Researcher: The target is a DUF4276 family protein from Vibrio: MIYILVEGSDDKRFVESVLKPILSKHYSNIKVWEYAKKKDLMIENFLKSITSMGADCLFLADADNNCAEKVKASYLSKFKYLKSDRLYVVLREIEAWYLSGIDENNTHIKLTKKIPDDTSNITKEMFASYFMRLTCTEAKIESLTDFNFALAAKRNSSFNNLISQY

The starting design is a 74-residue minibinder: QLELEKSASGRKYQRYYDKALSSDDPEEIKKYLKKALAVLIESRDDPDFEMELRIELAMKVYEKLEQADAAQAQ

Structure prediction before any mutation:
Amino acid sequence: MIYILVEGSDDKRFVESVLKPILSKHYSNIKVWEYAKKKDLMIENFLKSITSMGADCLFLADADNNCAEKVKASYLSKFKYLKSDRLYVVLREIEAWYLSGIDENNTHIKLTKKIPDDTSNITKEMFASYFMRLTCTEAKIESLTDFNFALAAKRNSSFNNLISQY
Amino acid sequence: QLELEKSASGRKYQRYYDKALSSDDPEEIKKYLKKALAVLIESRDDPDFEMELRIELAMKVYEKLEQADAAQAQ
Repeated sequence: MIYILVEGSDDKRFVESVLKPILSKHYSNIKVWEYAKKKDLMIENFLKSITSMGADCLFLADADNNCAEKVKASYLSKFKYLKSDRLYVVLREIEAWYLSGIDENNTHIKLTKKIPDDTSNITKEMFASYFMRLTCTEAKIESLTDFNFALAAKRNSSFNNLISQY
Repeated sequence: QLELEKSASGRKYQRYYDKALSSDDPEEIKKYLKKALAVLIESRDDPDFEMELRIELAMKVYEKLEQADAAQAQ
């Protein structure tokens, strides 16, 4: 059993659509746990509980305006039961991973501009600017249709770092 | 609850947890919470006491242990 700890519902959608199929080769039971609305003490108690009961963990944290090393150090300092090899930093937000898997040569999505070769600086606000006549939620859902793993791994080193472990 | 009543390990957990809740002595509360936690850890081979439920219960036990520790420190 593995618990995947994610910030919110957009991260959960990505995990369920893209990561769960990969992780299902390694785990018979995969659960997603959202932490954005949880106090730090509740998050630590959850990490302690899954460790004590022998479940595996995967923790996703957005880099936002910080470098990955600083974010990783901050989370490891805050959560005693979080292991370094189970913490993965998303560069910069989950929306960058959504964008990274869109194959411009094989999509029905109308894009306003070319997707960068490196998406590591794409913010949630920048993500929306790539789509014509779609809401942010519609754009995220459409981005997952026929998601291209190889292309995403080339475009985003944080995504590549995670999937290379599985 | 009914899920806990279906297994010997679940009933043993519930007895210790209830003893902790009925006490007003922080040392006794912590003693029975630690016993309840030990049941959860030792029940890994009980097919009627699933890991997801044991994780949920462990969270409650750790929360109560922290409350007991905070009360004792004041």

Where do they meet?

Modeller: Mainly along the target's helix from Leu41 to Met53, with its Met1, Tyr3 and Lys31 nearby. The binder lays helix 4 across this surface, with support from helix 3. Every structure and shift in binding here is computed rather than measured. Each mutant is compared with the reference, the best design so far.

Researcher: What does Tyr62→Ala in helix 4 do?

Modeller: Predicted binding is much weaker. The tyrosine lay against the target's Lys48 and Ser49 and hydrogen-bonded to its Ser52. The mutant cannot be placed reliably, plausibly because a methyl group replaces neither ring nor hydroxyl.

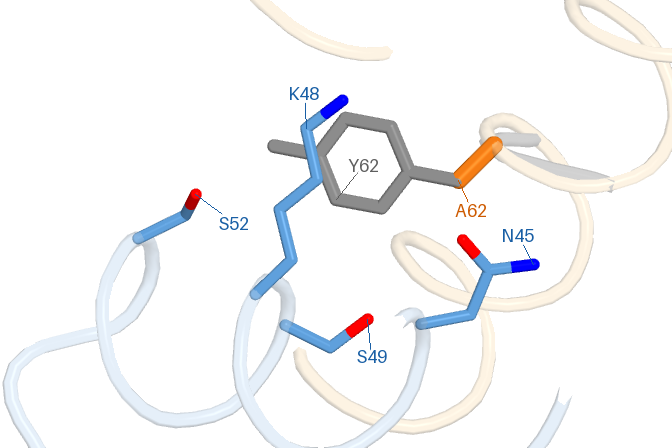
Tyr62→Ala overlaid on the reference pose, with the old side chain gray, the new one orange, and target Asn45, Lys48, Ser49 and Ser52 blue. These views use one predicted model apiece and draw its polar contacts as dashes; a bond that most other predictions lack is treated as absent in the text.

Researcher: And Leu40→Ile in helix 3, with Glu52→Asp, Arg54→Lys and Ala58→Trp in helix 4?

Modeller: Modelled binding weakens sharply, and the pose is uncertain. Leu40 and Arg54 touched target Met53, Glu52 formed a salt bridge with target Lys31, and Ala58 faced target Ser49. Tryptophan may be too bulky there, but its effect is not isolated.

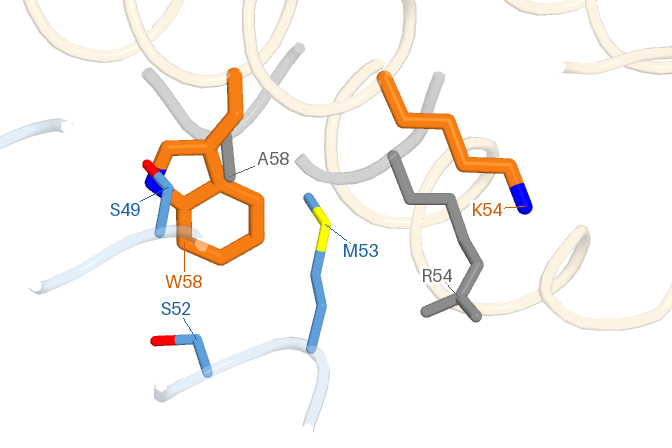
Ala58→Trp and Arg54→Lys beside target Ser49, Ser52 and Met53.

Researcher: What about Met51→Phe, Glu52→Ser, Ile55→Gln and Glu63→Asp, all in helix 4?

Modeller: Binding is predicted to be far weaker, with no dependable pose. Ile55 sat among the target's Tyr3, Phe46, Ile50 and Met53, a hydrophobic patch that probably suits polar glutamine poorly. Serine also removes the charge that paired with target Lys31.

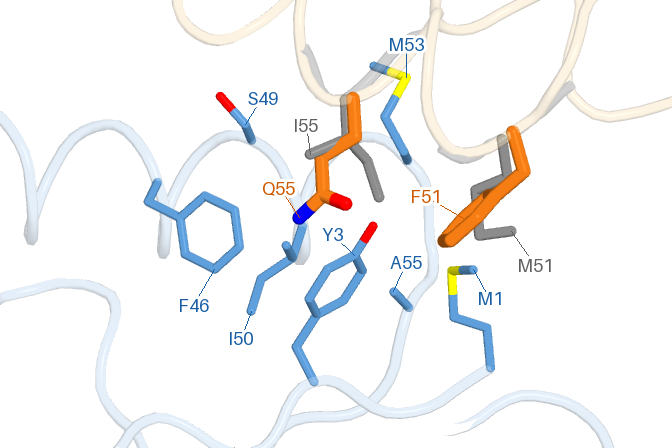
Ile55→Gln and Met51→Phe overlaid on the reference pose, near target Met1, Tyr3, Phe46 and Met53.

Researcher: Tyr13→Phe in helix 2, with Ile55→Val, Tyr62→Leu and Ala68→Val in helix 4?

Modeller: Expected binding is much weaker. Leu62 touches target Asn45 in place of the tyrosine's partners, and Val55 misses target Phe46. Binder positions 13 and 68 make no lasting contact. Losing the tyrosine is a plausible cause, given the alanine result.

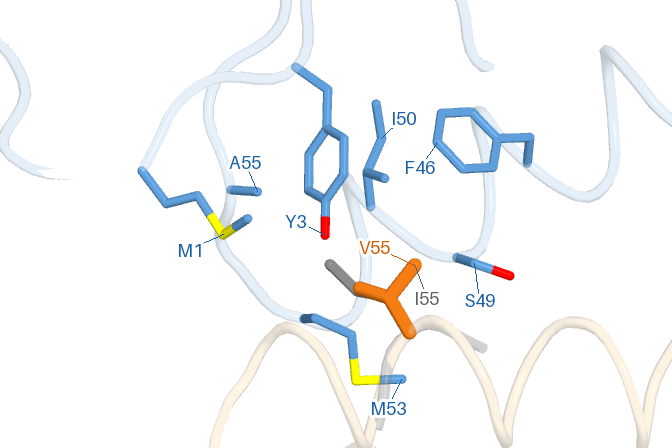
Ile55→Val among target Tyr3, Phe46, Ile50 and Met53.

Researcher: Ser43→Ala in helix 3 and Glu50→Ser in a loop, with Ile55→Val and Glu66→Ser in helix 4?

Modeller: Predicted binding is stronger, and this mutant becomes the reference. Here Val55 keeps the whole hydrophobic patch and adds a backbone hydrogen bond with target Ser49. Ser66 loses glutamate's hydrogen bond to target Asn45, while binder positions 43 and 50 stay off the interface. Valine may let the helix settle closer, though no single change can take the credit.

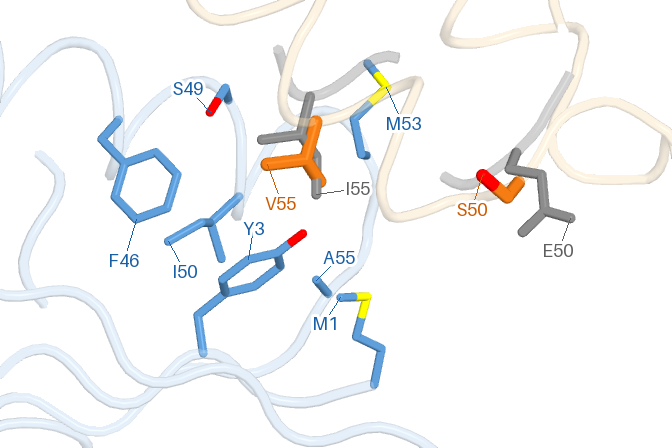
Ile55→Val and Glu50→Ser with target Tyr3, Phe46, Ser49, Ile50 and Met53.

Researcher: Leu37→Lys in helix 3, with Glu52→Lys, Arg54→Asn and Met59→Val in helix 4?

Modeller: Computed binding is far weaker, and no trustworthy pose emerges. Lys52 puts a positive charge where glutamate paired with target Lys31, so repulsion is likely. The methionine that met target Asn45 and Phe46 is also gone.

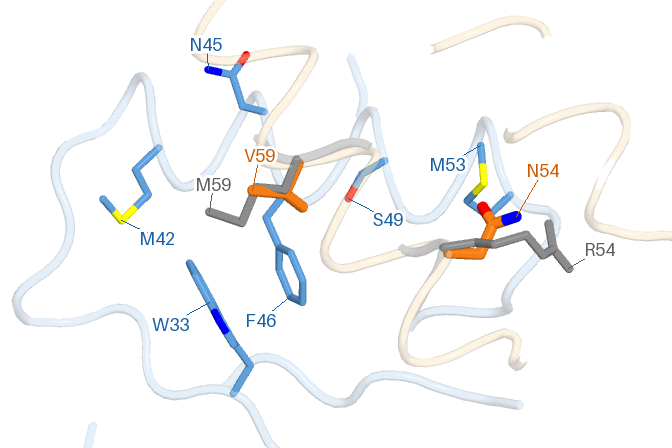
Met59→Val and Arg54→Asn overlaid on the reference pose, near target Asn45, Phe46 and Met53.

Researcher: How does Ile41→Val in helix 3 fare?

Modeller: Predicted binding is essentially unchanged, so the reference stays. Either side chain only grazes target Ser52 and Met53, which may be why one methyl group matters little.

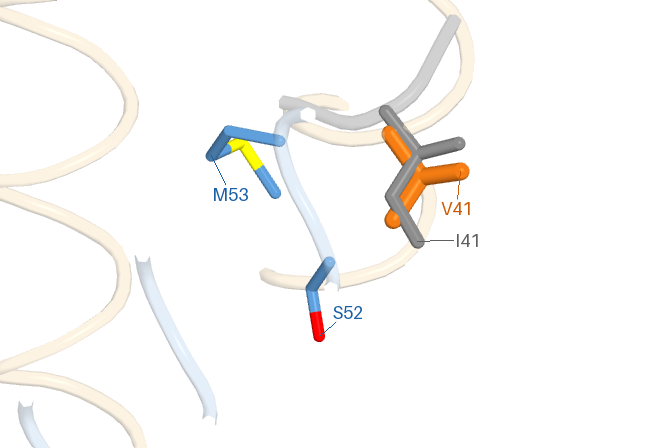
Ile41→Val beside target Ser52 and Met53.

Researcher: Gln1→Asn at the binder's N-terminus, with Glu63→Asp?

Modeller: The pair strengthens modelled binding and is carried forward. Glu63 only brushed the target, whereas Asp63 hydrogen-bonds to target Asn45, as binder Ser66 now does too. The shorter acid seems better placed for that amide. Asn1 has no stable contact, making Asp63 the likelier contributor, though this is not isolated.

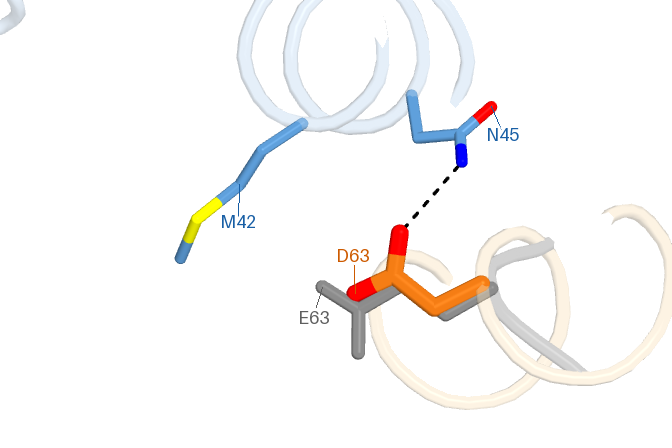
Glu63→Asp beside target Met42 and Asn45.

Researcher: Tyr32→Asn in helix 3?

Modeller: Expected binding stays about level, and the change is not kept. Neither residue engages the target.

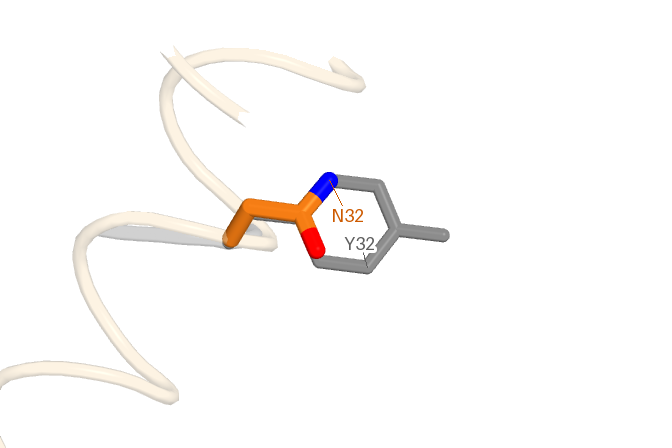
Tyr32→Asn, with no target residue near enough to draw.

Researcher: What happens with Met51→Arg?

Modeller: Predicted binding becomes much weaker. Methionine nestled against the target's loop residues Met1, Gly54 and Ala55. The mutant has no reliable placement, perhaps because this largely nonpolar spot cannot accommodate a long, charged side chain.

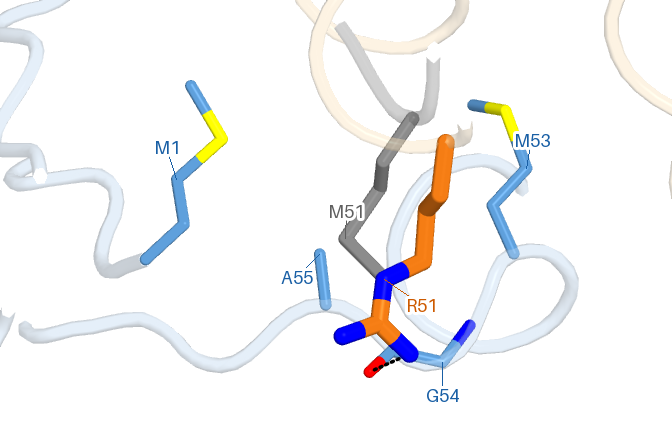
Met51→Arg near target Met1, Met53, Gly54 and Ala55.

Researcher: Val55→Ala, Ala58→Glu, Met59→Ile and Ser66→Asn together?

Modeller: They greatly weaken computed binding and leave the pose unresolved. All sit on the binder's contact face. Alanine may underfill the hydrophobic patch, while glutamate may crowd target Ser49 and Met53.

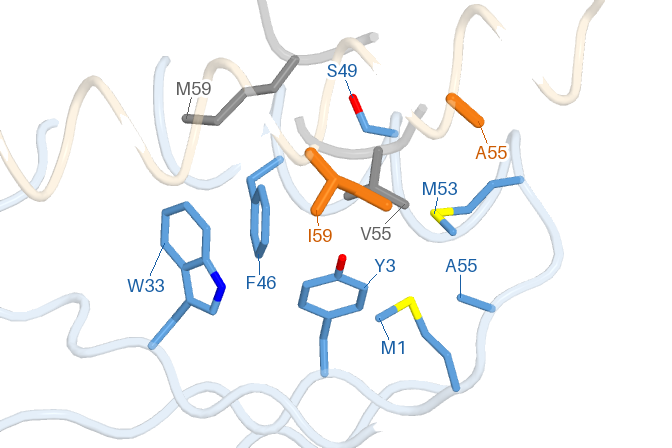
Val55→Ala and Met59→Ile with target Tyr3, Trp33, Phe46 and Met53.

Researcher: And Val55→Ala alone?

Modeller: Much weaker binding is predicted. The alanine reaches target Met1 and Tyr3 but loses Phe46, Ile50 and Met53. The binder shifts, and its Leu40 leaves target Met53. Valine's bulk appears to hold the helix in register.

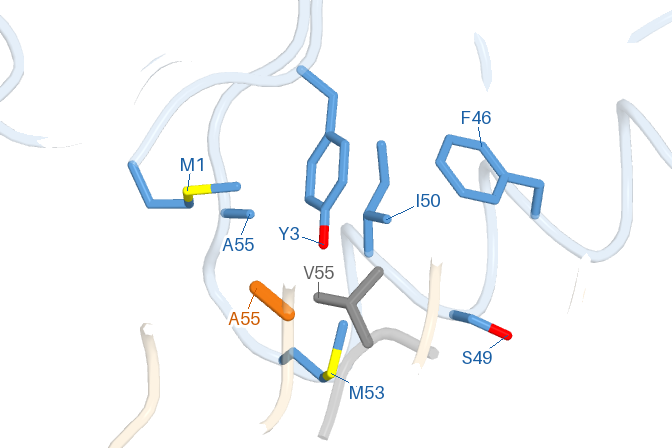
Val55→Ala among target Met1, Tyr3, Phe46, Ile50 and Met53.

Researcher: Leu21→Met in helix 2 and Arg44→Lys in a loop, with Val55→Ala and Met59→Gly?

Modeller: Modelled binding is far weaker. Of the target's hydrophobic patch, the new alanine retains only Tyr3. Gly59 makes a backbone hydrogen bond with target Ser49 but gives up target Trp33, Met42 and Phe46. The other changes lie off the interface, and losing valine could be explanation enough.

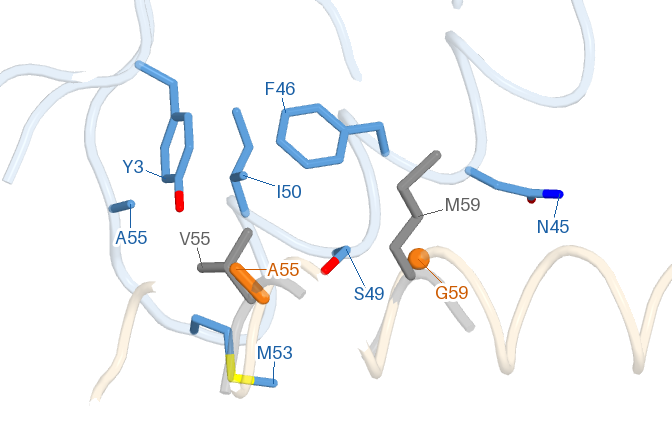
Val55→Ala and Met59→Gly with target Tyr3, Phe46, Ser49 and Met53.

Researcher: What does Met59→Ala do?

Modeller: It gives stronger predicted binding and a new reference. Alanine lets go of target Trp33 and Met42 but keeps Phe46, and it regains a backbone hydrogen bond with target Ser49 seen in the starting design. A small, helix-favoring residue may allow a closer fit.

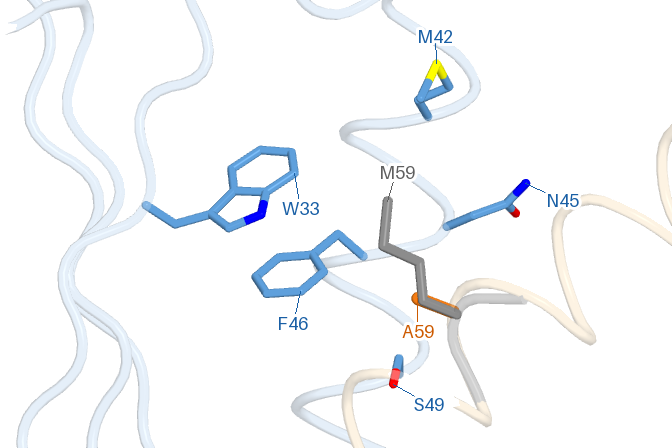
Met59→Ala near target Trp33, Met42, Phe46 and Ser49.

Researcher: Ile41→Met, Glu52→Asp, Tyr62→Trp and Asp63→Ala?

Modeller: Expected binding is weaker by a wide margin. Asp52 preserves the salt bridge and Met41 rests against target Ser52 and Met53. However, Trp62 loses the hydrogen bond to target Ser52, and Ala63 the one to target Asn45. Those polar losses may outweigh the added bulk.

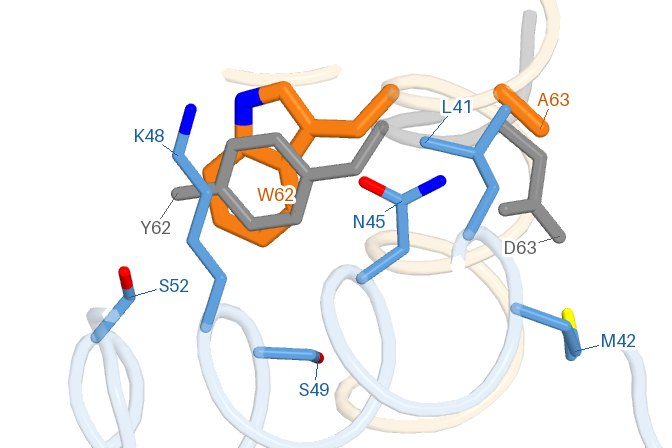
Tyr62→Trp and Asp63→Ala beside target Asn45, Lys48, Ser49 and Ser52.

Researcher: How about Arg54→Tyr?

Modeller: Predicted binding is much weaker. Both side chains lean on target Met53, and binder Arg44 even gains contact with the target, so the contacts do not explain this result.

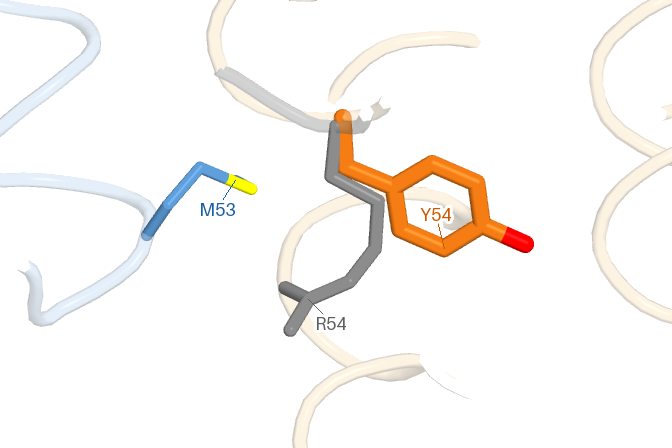
Arg54→Tyr beside target Met53.

Researcher: Which design comes out best overall?

Modeller: The one carrying Gln1→Asn, Ser43→Ala, Glu50→Ser, Ile55→Val, Met59→Ala, Glu63→Asp and Glu66→Ser. Its predicted binding is far stronger than the starting design's, and its interface is modelled with confidence.

Its sequence is: NLELEKSASGRKYQRYYDKALSSDDPEEIKKYLKKALAVLIEARDDPDFSMELRVELAAKVYDKLSQADAAQAQ

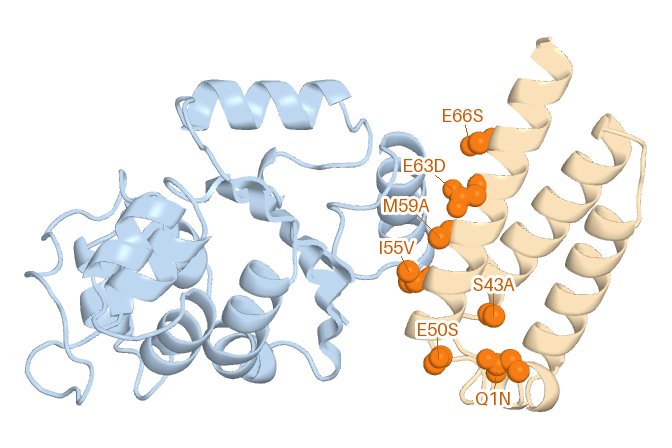
The final complex, with the target pale blue, the binder pale orange, and side chains that differ from the start as orange spheres.

Researcher: So what does this target want from a binder?

Modeller: The predictions favor a helix with a compact hydrophobic centre and polar partners on either side. Binder Val55 fills the target's patch of Tyr3, Phe46, Ile50 and Met53, with small Ala58 and Ala59 alongside. Nonpolar Met51 covers the target's loop residues, while binder Leu40, Ile41 and Arg54 surround target Met53.

For the polar contacts, they favor an acid at binder position 52 for target Lys31, tyrosine at 62 for target Ser52, and short hydrogen-bonding side chains at 63 and 66 for target Asn45.

They argue against alanine at binder position 55 or 62, arginine at 51 and tyrosine at 54. A positive charge at 52, a polar residue at 55 and bulk or charge at 58 also look unfavorable, though that evidence comes only from combined changes.